Biochemist: The target is the antitoxin HicB from Rothia.

Target sequence: MSIPREKLYTYRVEWSEEDQEFVGTVAEFPSLSCLADSSLDALSGIQQVVLQAIDILEEEGKPVPEP

Starting nanobody, numbered sequentially along the chain: QVQLQESGGGLVQAGGSLRLSCAASGRTSIIYDMGWYRQAPGKEREFVATISRRGSTYYADSVKGRFTISRDNAKNTVYLQMNSLKPEDTAVYYCAAGYSLSGDYSDERGFLWFYWGQGTQVTVSS

Structure prediction before any mutation:
């Protein structure tokens, strides 16, 4: 039984005083982030961004980061 | 999902100006890096400009100094101000939303583009 790779990634949500928003990030894709007005939306958003990034990388035959 | 809709295209004389808009709708709580590309008939799609989530801008050499990309995150809209237009600027212009995978925003080939608009025609006559 394999766990989907993206569920093993390291996600982080932080409040940004500068942006007055929550920032969702993921360690394996350092340039990706999501800004949202709640921590749940920031986490959901960065996870959605990661899934889309994986789909594009796989379609292009490019390597997907390991967790 | 996010939908992108371009507007502001049209016919203009050489030396003229146009301002393109790209409005995002759907799930707009996520802030993307944005880009403009163009494609002339029989040619490959060409990079025009990008603007990062934080407002940093990058341009193709062919448009630098003539085109300005900007964004209004409150309105979920990105703009392309095109001045000193030339016949070689004639193309369908596409808006794109995505992220730089590499973090090098000066390298347009390092972007992952999640969403594309339908395009708007810009025609520059001599």
């Amino acid at each position: 039984m394999s766990i989907p790779r993206e569920k093993l990634y390291t996600y982080r949500v932080e409040w940004s005083e500068e942006d007055q928003e929550f920032v969702g990030t993921v360690a394996e894709f350092p340039s990706l982030s999501c800004l949202a007005d709640s921590s749940l939306d920031a986490l959901s958003g960065i996870q959605q961004v990661v899934l889309q990034a994986i789909d594009i990388l796989e379609e292009e035959g490019k390597p997907v980061p390991e967790p | 999902q996010v939908q992108l809709q371009e507007s502001g295209g049209g016919l203009v004389q050489a030396g003229g100006s146009l301002r393109l808009s790209c409005a995002a709708s759907g799930r707009t709580s996520i802030i993307y890096d944005m880009g403009w590309y163009r494609q002339a008939p029989g040619k490959e799609r060409e990079f025009v400009a990008t603007i990062s989530r934080r407002g940093s801008t990058y341009y193709a050499d062919s448009v630098k100094g003539r085109f300005t990309i900007s964004r209004d995150n409150a309105k979920n809209t990105v703009y392309l101000q095109m001045n000193s237009l030339k016949p070689e600027d004639t193309a369908v212009y596409y808006c794109a939303a995505g992220y730089s995978l590499s973090g090098d925003y000066s390298d347009e080939r390092g972007f992952l583009w999640f969403y594309w608009g339908q395009g708007t025609q810009v025609t520059v006559s001599s």

Structural biologist: Every structure and binding outcome we discuss is computed rather than measured.

Biochemist: Is I30M with Y99L in the nanobody harmful or helpful?

Structural biologist: Harmful, the predictions suggest. These positions sit in the loops CDR1 and CDR3. Neither design has a reliable placement on HicB, so contacts cannot explain the drop. The start remains the parent sequence, the best design so far, on which each variant is built.

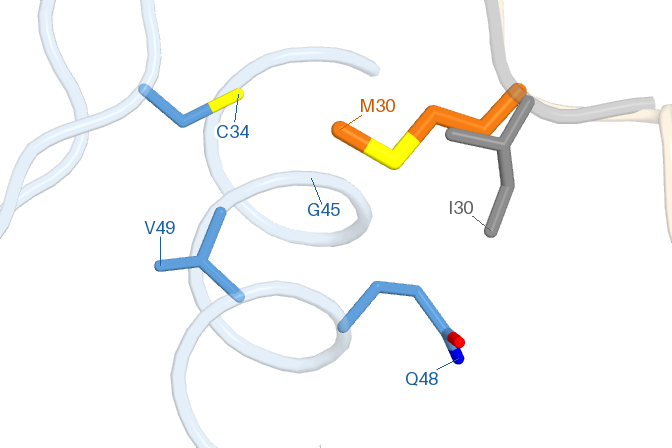
I30M near target C34, G45, Q48 and V49, with the old binder overlaid on the new pose, the old side chain gray, the new one orange and target residues blue. Here and below, any dashes link polar atoms that lie close in one sampled model; the text goes by what most predictions agree on, which may be fewer bonds.

Biochemist: Does Y105F raise, lower or preserve binding?

Structural biologist: It roughly preserves predicted binding. This CDR3 swap removes a hydroxyl and keeps the aromatic ring. The pose is still uncertain, and the swap is not kept.

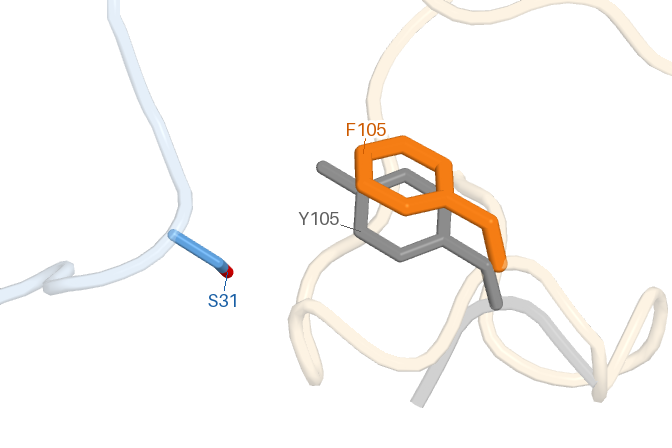
Y105F with target S31.

Biochemist: Is the S100T, F114P variant a stronger or weaker binder than the parent sequence?

Structural biologist: Weaker, as modelled. Threonine adds a branch and proline restricts the backbone, so either might reshape CDR3, but there is no dependable pose to confirm that.

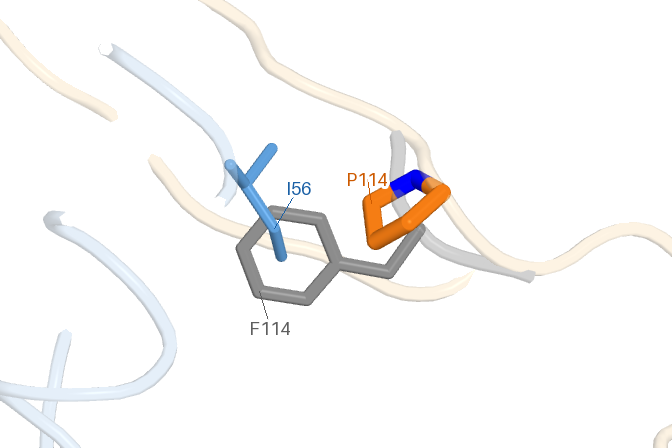
F114P near target I56, with the old binder overlaid on the new pose.

Biochemist: Does S100Y with G103H hurt or help?

Structural biologist: It is predicted to hurt. Both swaps put rings at small CDR3 positions. Crowding is possible, though the binding geometry remains unresolved.

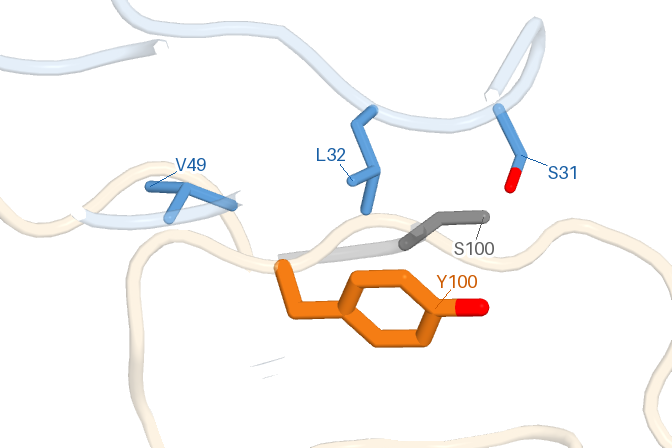
S100Y near target S31, L32 and V49, with the old binder superimposed on the new pose.

Biochemist: What do R27S and R53Q together do to binding?

Structural biologist: They leave computed binding about the same and are not kept. CDR1 and CDR2 each lose a positive charge, but without a settled pose this says little about either arginine.

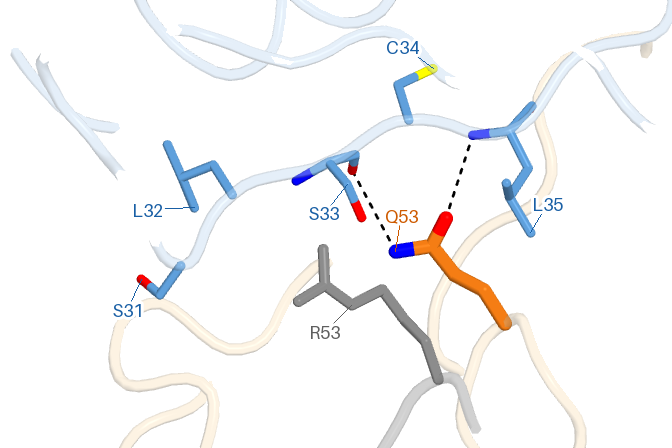
R53Q with target S31, L32, S33, C34 and L35.

Biochemist: Is the Y99E, F114H variant stronger or weaker?

Structural biologist: Weaker, by prediction. CDR3 trades large aromatic side chains for an acid and a more polar ring. Neither design sits reliably enough to reveal the cause.

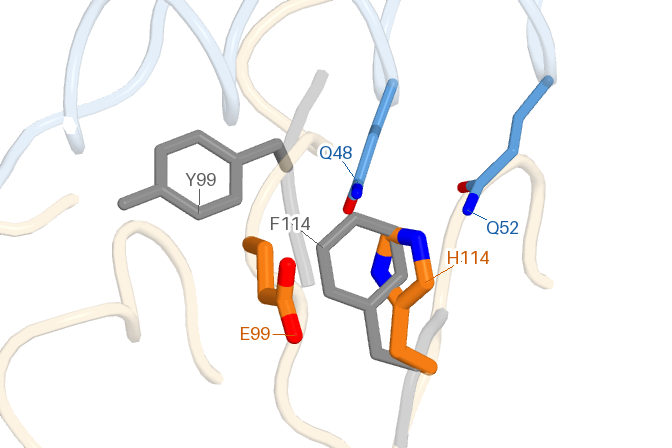
Y99E and F114H near target Q48 and Q52, with the old binder overlaid on the new pose.

Biochemist: Is R27Y with F114M harmful or helpful?

Structural biologist: Harmful, in the model. CDR1 loses a charge, and a flexible side chain replaces a rigid ring in CDR3. There are no trustworthy contacts to interpret.

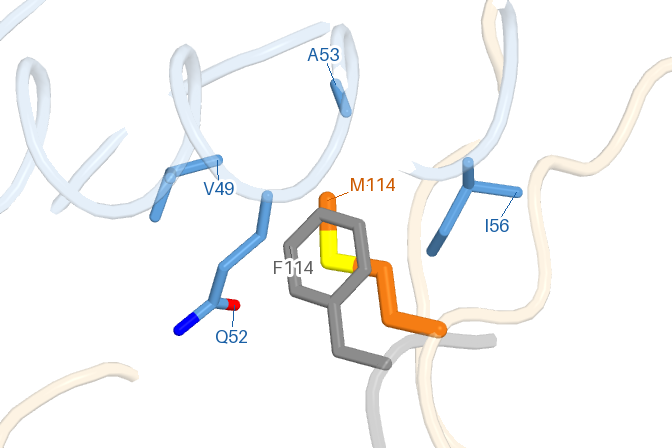
F114M with target V49, Q52, A53 and I56.

Biochemist: Does Y99R with G103H raise, lower or preserve binding?

Structural biologist: It lowers predicted binding. CDR3 gains a positive charge and loses a flexible glycine, but its placement is still unclear. The starting design remains the parent sequence.

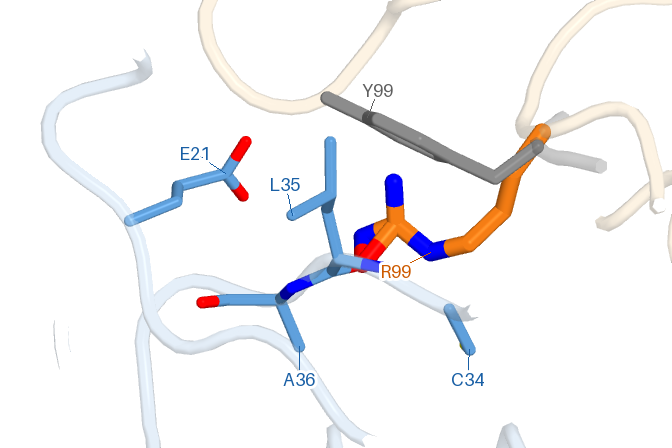
Y99R near target E21, C34, L35 and A36, with the old binder superimposed on the new pose.

Biochemist: Is the Y99Q, Y105P variant stronger or weaker?

Structural biologist: Stronger, as predicted binding goes, and a credible pose emerges. In CDR3, Q99 rests against target L32 and hydrogen-bonds to the backbone of target S33. Glutamine seems suited to this loop, offering a short carbon chain for packing and an amide for the backbone. Binder P105 makes no lasting contact, though it might stiffen CDR3. Neither swap can be credited alone, and both enter the parent sequence.

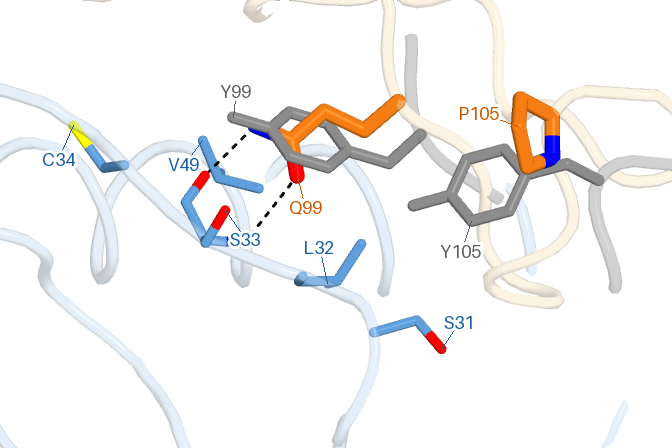
Y99Q and Y105P with target S31, L32, S33, C34 and V49.

Biochemist: Does S29F with F114I hurt or help?

Structural biologist: It hurts predicted binding badly. In the parent sequence, S29 in CDR1 grazes target L35, while F114 in CDR3 lies against V49, Q52 and I56 on a target helix. The variant has no reliable pose. Isoleucine may cover that helix less well than a broad ring, or phenylalanine may be too bulky at 29.

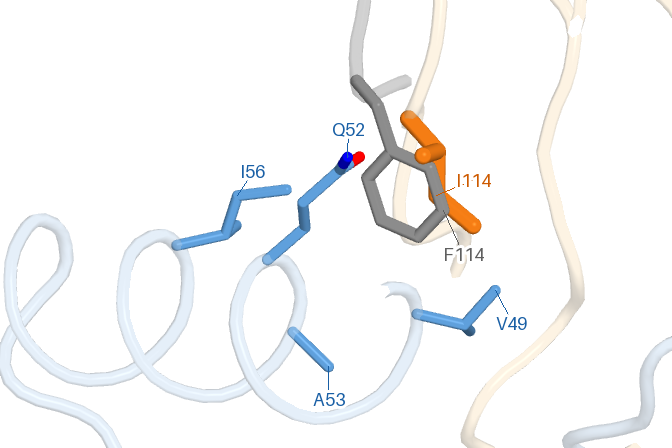
F114I with target V49, Q52, A53 and I56.

Biochemist: What does S29F do to binding when paired with F111L?

Structural biologist: The pair lowers computed binding. Binder S29 only brushes target L35 beforehand, and F111 in CDR3 has no consistent partner, yet the pose again becomes uncertain. That casts suspicion on the shared S29F without isolating it. Neither of these pairs is kept.

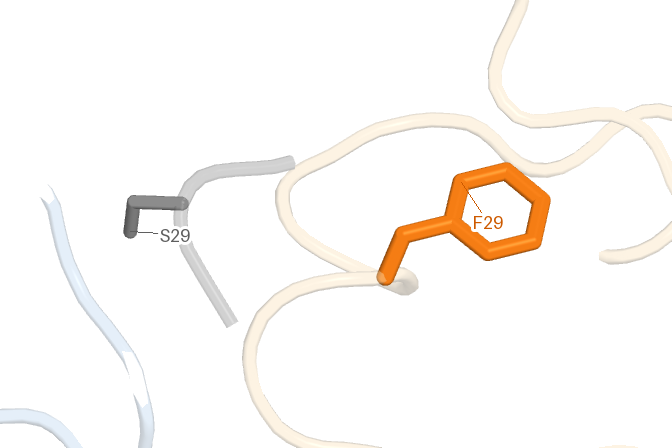
S29F, with the variant overlaid on the earlier design's pose and no target residue close enough to draw.

Biochemist: Is the Y32L, D33Y variant stronger or weaker than the parent sequence?

Structural biologist: Far stronger, as modelled. In CDR1, the old Y32 skims target Q52, whereas the new leucine sits against target S33. Binder position 33 has no persistent contact as either aspartate or tyrosine.

Elsewhere, binder R27 gains a hydrogen bond to the backbone of target D41, binder S29 bonds backbone to backbone with target L35, and binder R53 trades a hydrogen bond to target S33 for a salt bridge with target E21. Binder I30 loses its packing against target C34. Together the swaps may let the loops seat better, and both join the parent sequence.

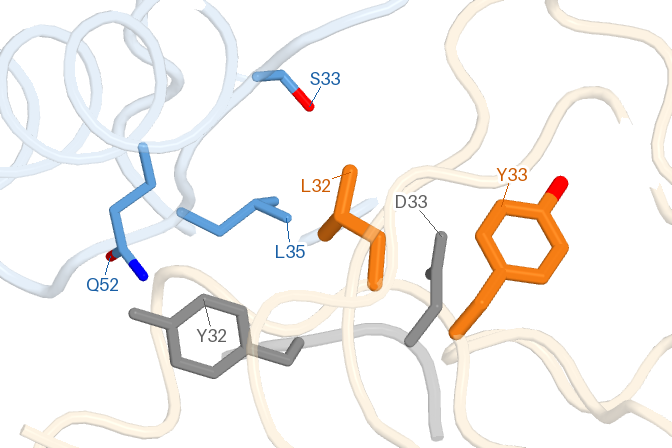
Y32L and D33Y with target S33, L35 and Q52.

Biochemist: Is I30V with Y115A harmful or helpful?

Structural biologist: Harmful, according to the predictions. I30 in CDR1 covers target G45, Q48 and V49, while the shorter valine reaches only V49. Alanine removes the hydrogen bond from Y115 in CDR3 to target Q52. The bonds from binder R27 to target Q48 and binder S29 to target L35 also go. Either shortening could loosen the hold on the helix.

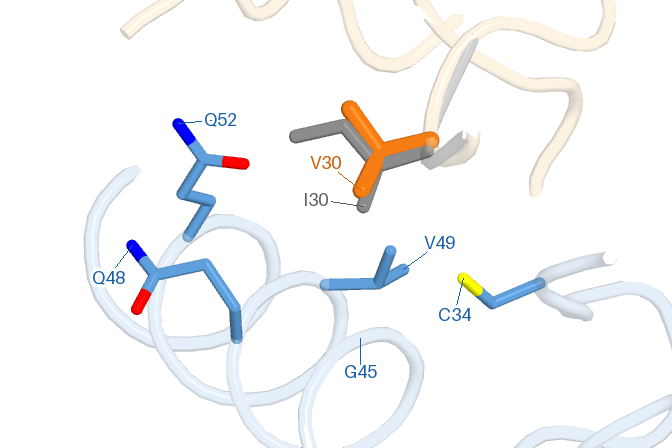
I30V with target C34, G45, Q48, V49 and Q52.

Biochemist: Does R27N with R54H raise, lower or preserve binding?

Structural biologist: It lowers expected binding. R27 in CDR1 hydrogen-bonds to target S44, Q48 and the D41 backbone, and asparagine keeps none of that. R54 in CDR2 forms salt bridges with target E18 and D19, where histidine manages only a hydrogen bond to D19. Binder S29, Q99 and Y115 also lose contacts with target L35, V49 and Q52, respectively. Arginine's reach and charge probably matter, although the two swaps cannot be separated.

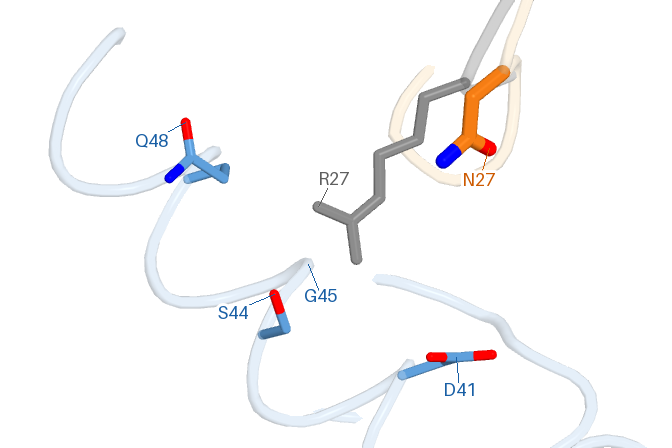
R27N with target D41, S44, G45 and Q48.

Biochemist: Is the I30K, F114I variant stronger or weaker?

Structural biologist: Weaker, by prediction. Lysine at 30 still lies against target Q48 and V49 and adds a hydrogen bond to Q48, but leaves G45. Isoleucine at 114 retains target Q52 and loses V49 and I56. Binder R27 also loses its hydrogen bonds.

Binder S100 gains a backbone hydrogen bond to target S31, and binder L101 meets target L57, but these apparently do not offset the losses along the helix. The parent sequence stays as it is.

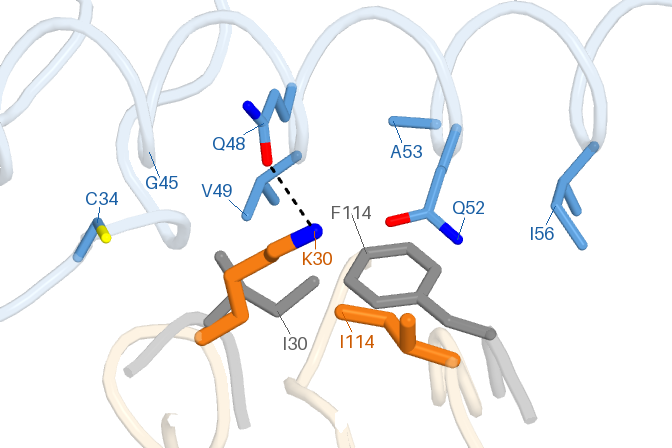
I30K and F114I with target C34, G45, Q48, V49, Q52, A53 and I56.

Biochemist: Does R109D hurt or help?

Structural biologist: It helps predicted binding. R109 in CDR3 has no stable target contact, while aspartate just reaches target K62. A backbone hydrogen bond to target S31 also shifts from binder G103 to S102. A negative charge may suit the nearby lysine better, though so faint a contact is only a partial explanation. R109D joins the parent sequence.

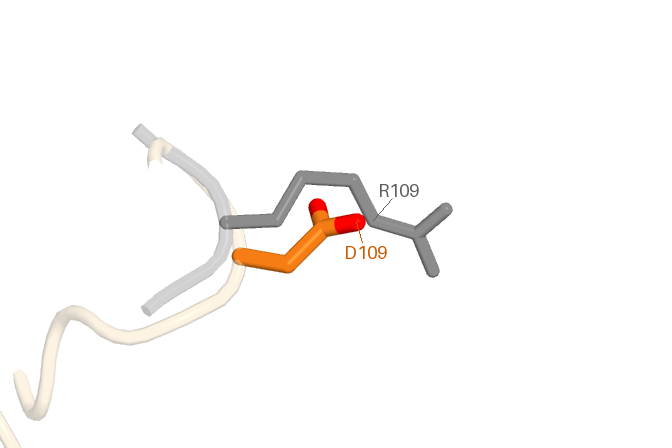
R109D, with no target residue near enough to draw.

Biochemist: Does I30L raise, lower or preserve binding?

Structural biologist: It approximately preserves modelled binding. In this parent sequence, I30 in CDR1 contacts target G45 and V49. Leucine keeps both and adds Q48, while binder R27 loses its hydrogen bond to that same glutamine. The site seems to accept either similarly sized hydrophobic side chain, and isoleucine stays.

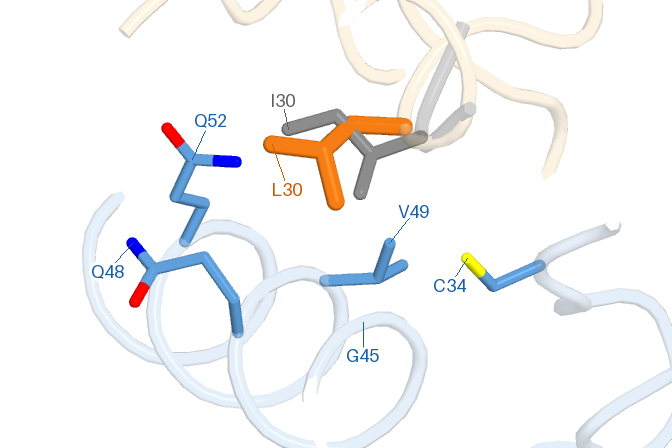
I30L with target C34, G45, Q48, V49 and Q52.

Biochemist: Which design is best overall?

Structural biologist: The one carrying Y32L, D33Y, Y99Q, Y105P and R109D. It has a confidently modelled interface and far better predicted binding than the start.

Its sequence: QVQLQESGGGLVQAGGSLRLSCAASGRTSIILYMGWYRQAPGKEREFVATISRRGSTYYADSVKGRFTISRDNAKNTVYLQMNSLKPEDTAVYYCAAGQSLSGDPSDEDGFLWFYWGQGTQVTVSS

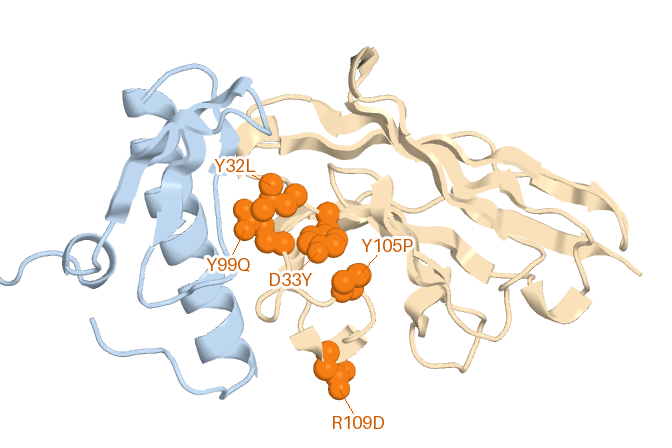
The whole final complex, with the target pale blue, the binder pale orange and side chains that differ from the start as orange spheres.

Biochemist: What does this target want from a binder?

Structural biologist: The predictions favor hydrophobic cover along the target helix: isoleucine or leucine at binder position 30 against G45 and V49, leucine at 112 against A53 and I56, and phenylalanine at 114 against V49, Q52 and I56. Long hydrogen-bonding side chains border that patch, with binder R27 reaching target D41, S44 and Q48, and binder Y115 reaching target Q48 and Q52.

Along the target's S31 to L35 stretch, they favor binder Q99 and L32, alongside backbone hydrogen bonds from binder S29, L101 and S102. The accompanying P105 and Y33 may contribute indirectly. They also favor complementary charges: binder R53 with target E21, binder R54 with target E18 and D19, and, more tentatively, binder D109 near target K62.

They disfavor variants that replace binder F114, put a bulky ring at 29, shorten or charge position 30, trim Y115, or remove R27 and R54 together. Those warnings all come from paired swaps, so each position's share is an inference.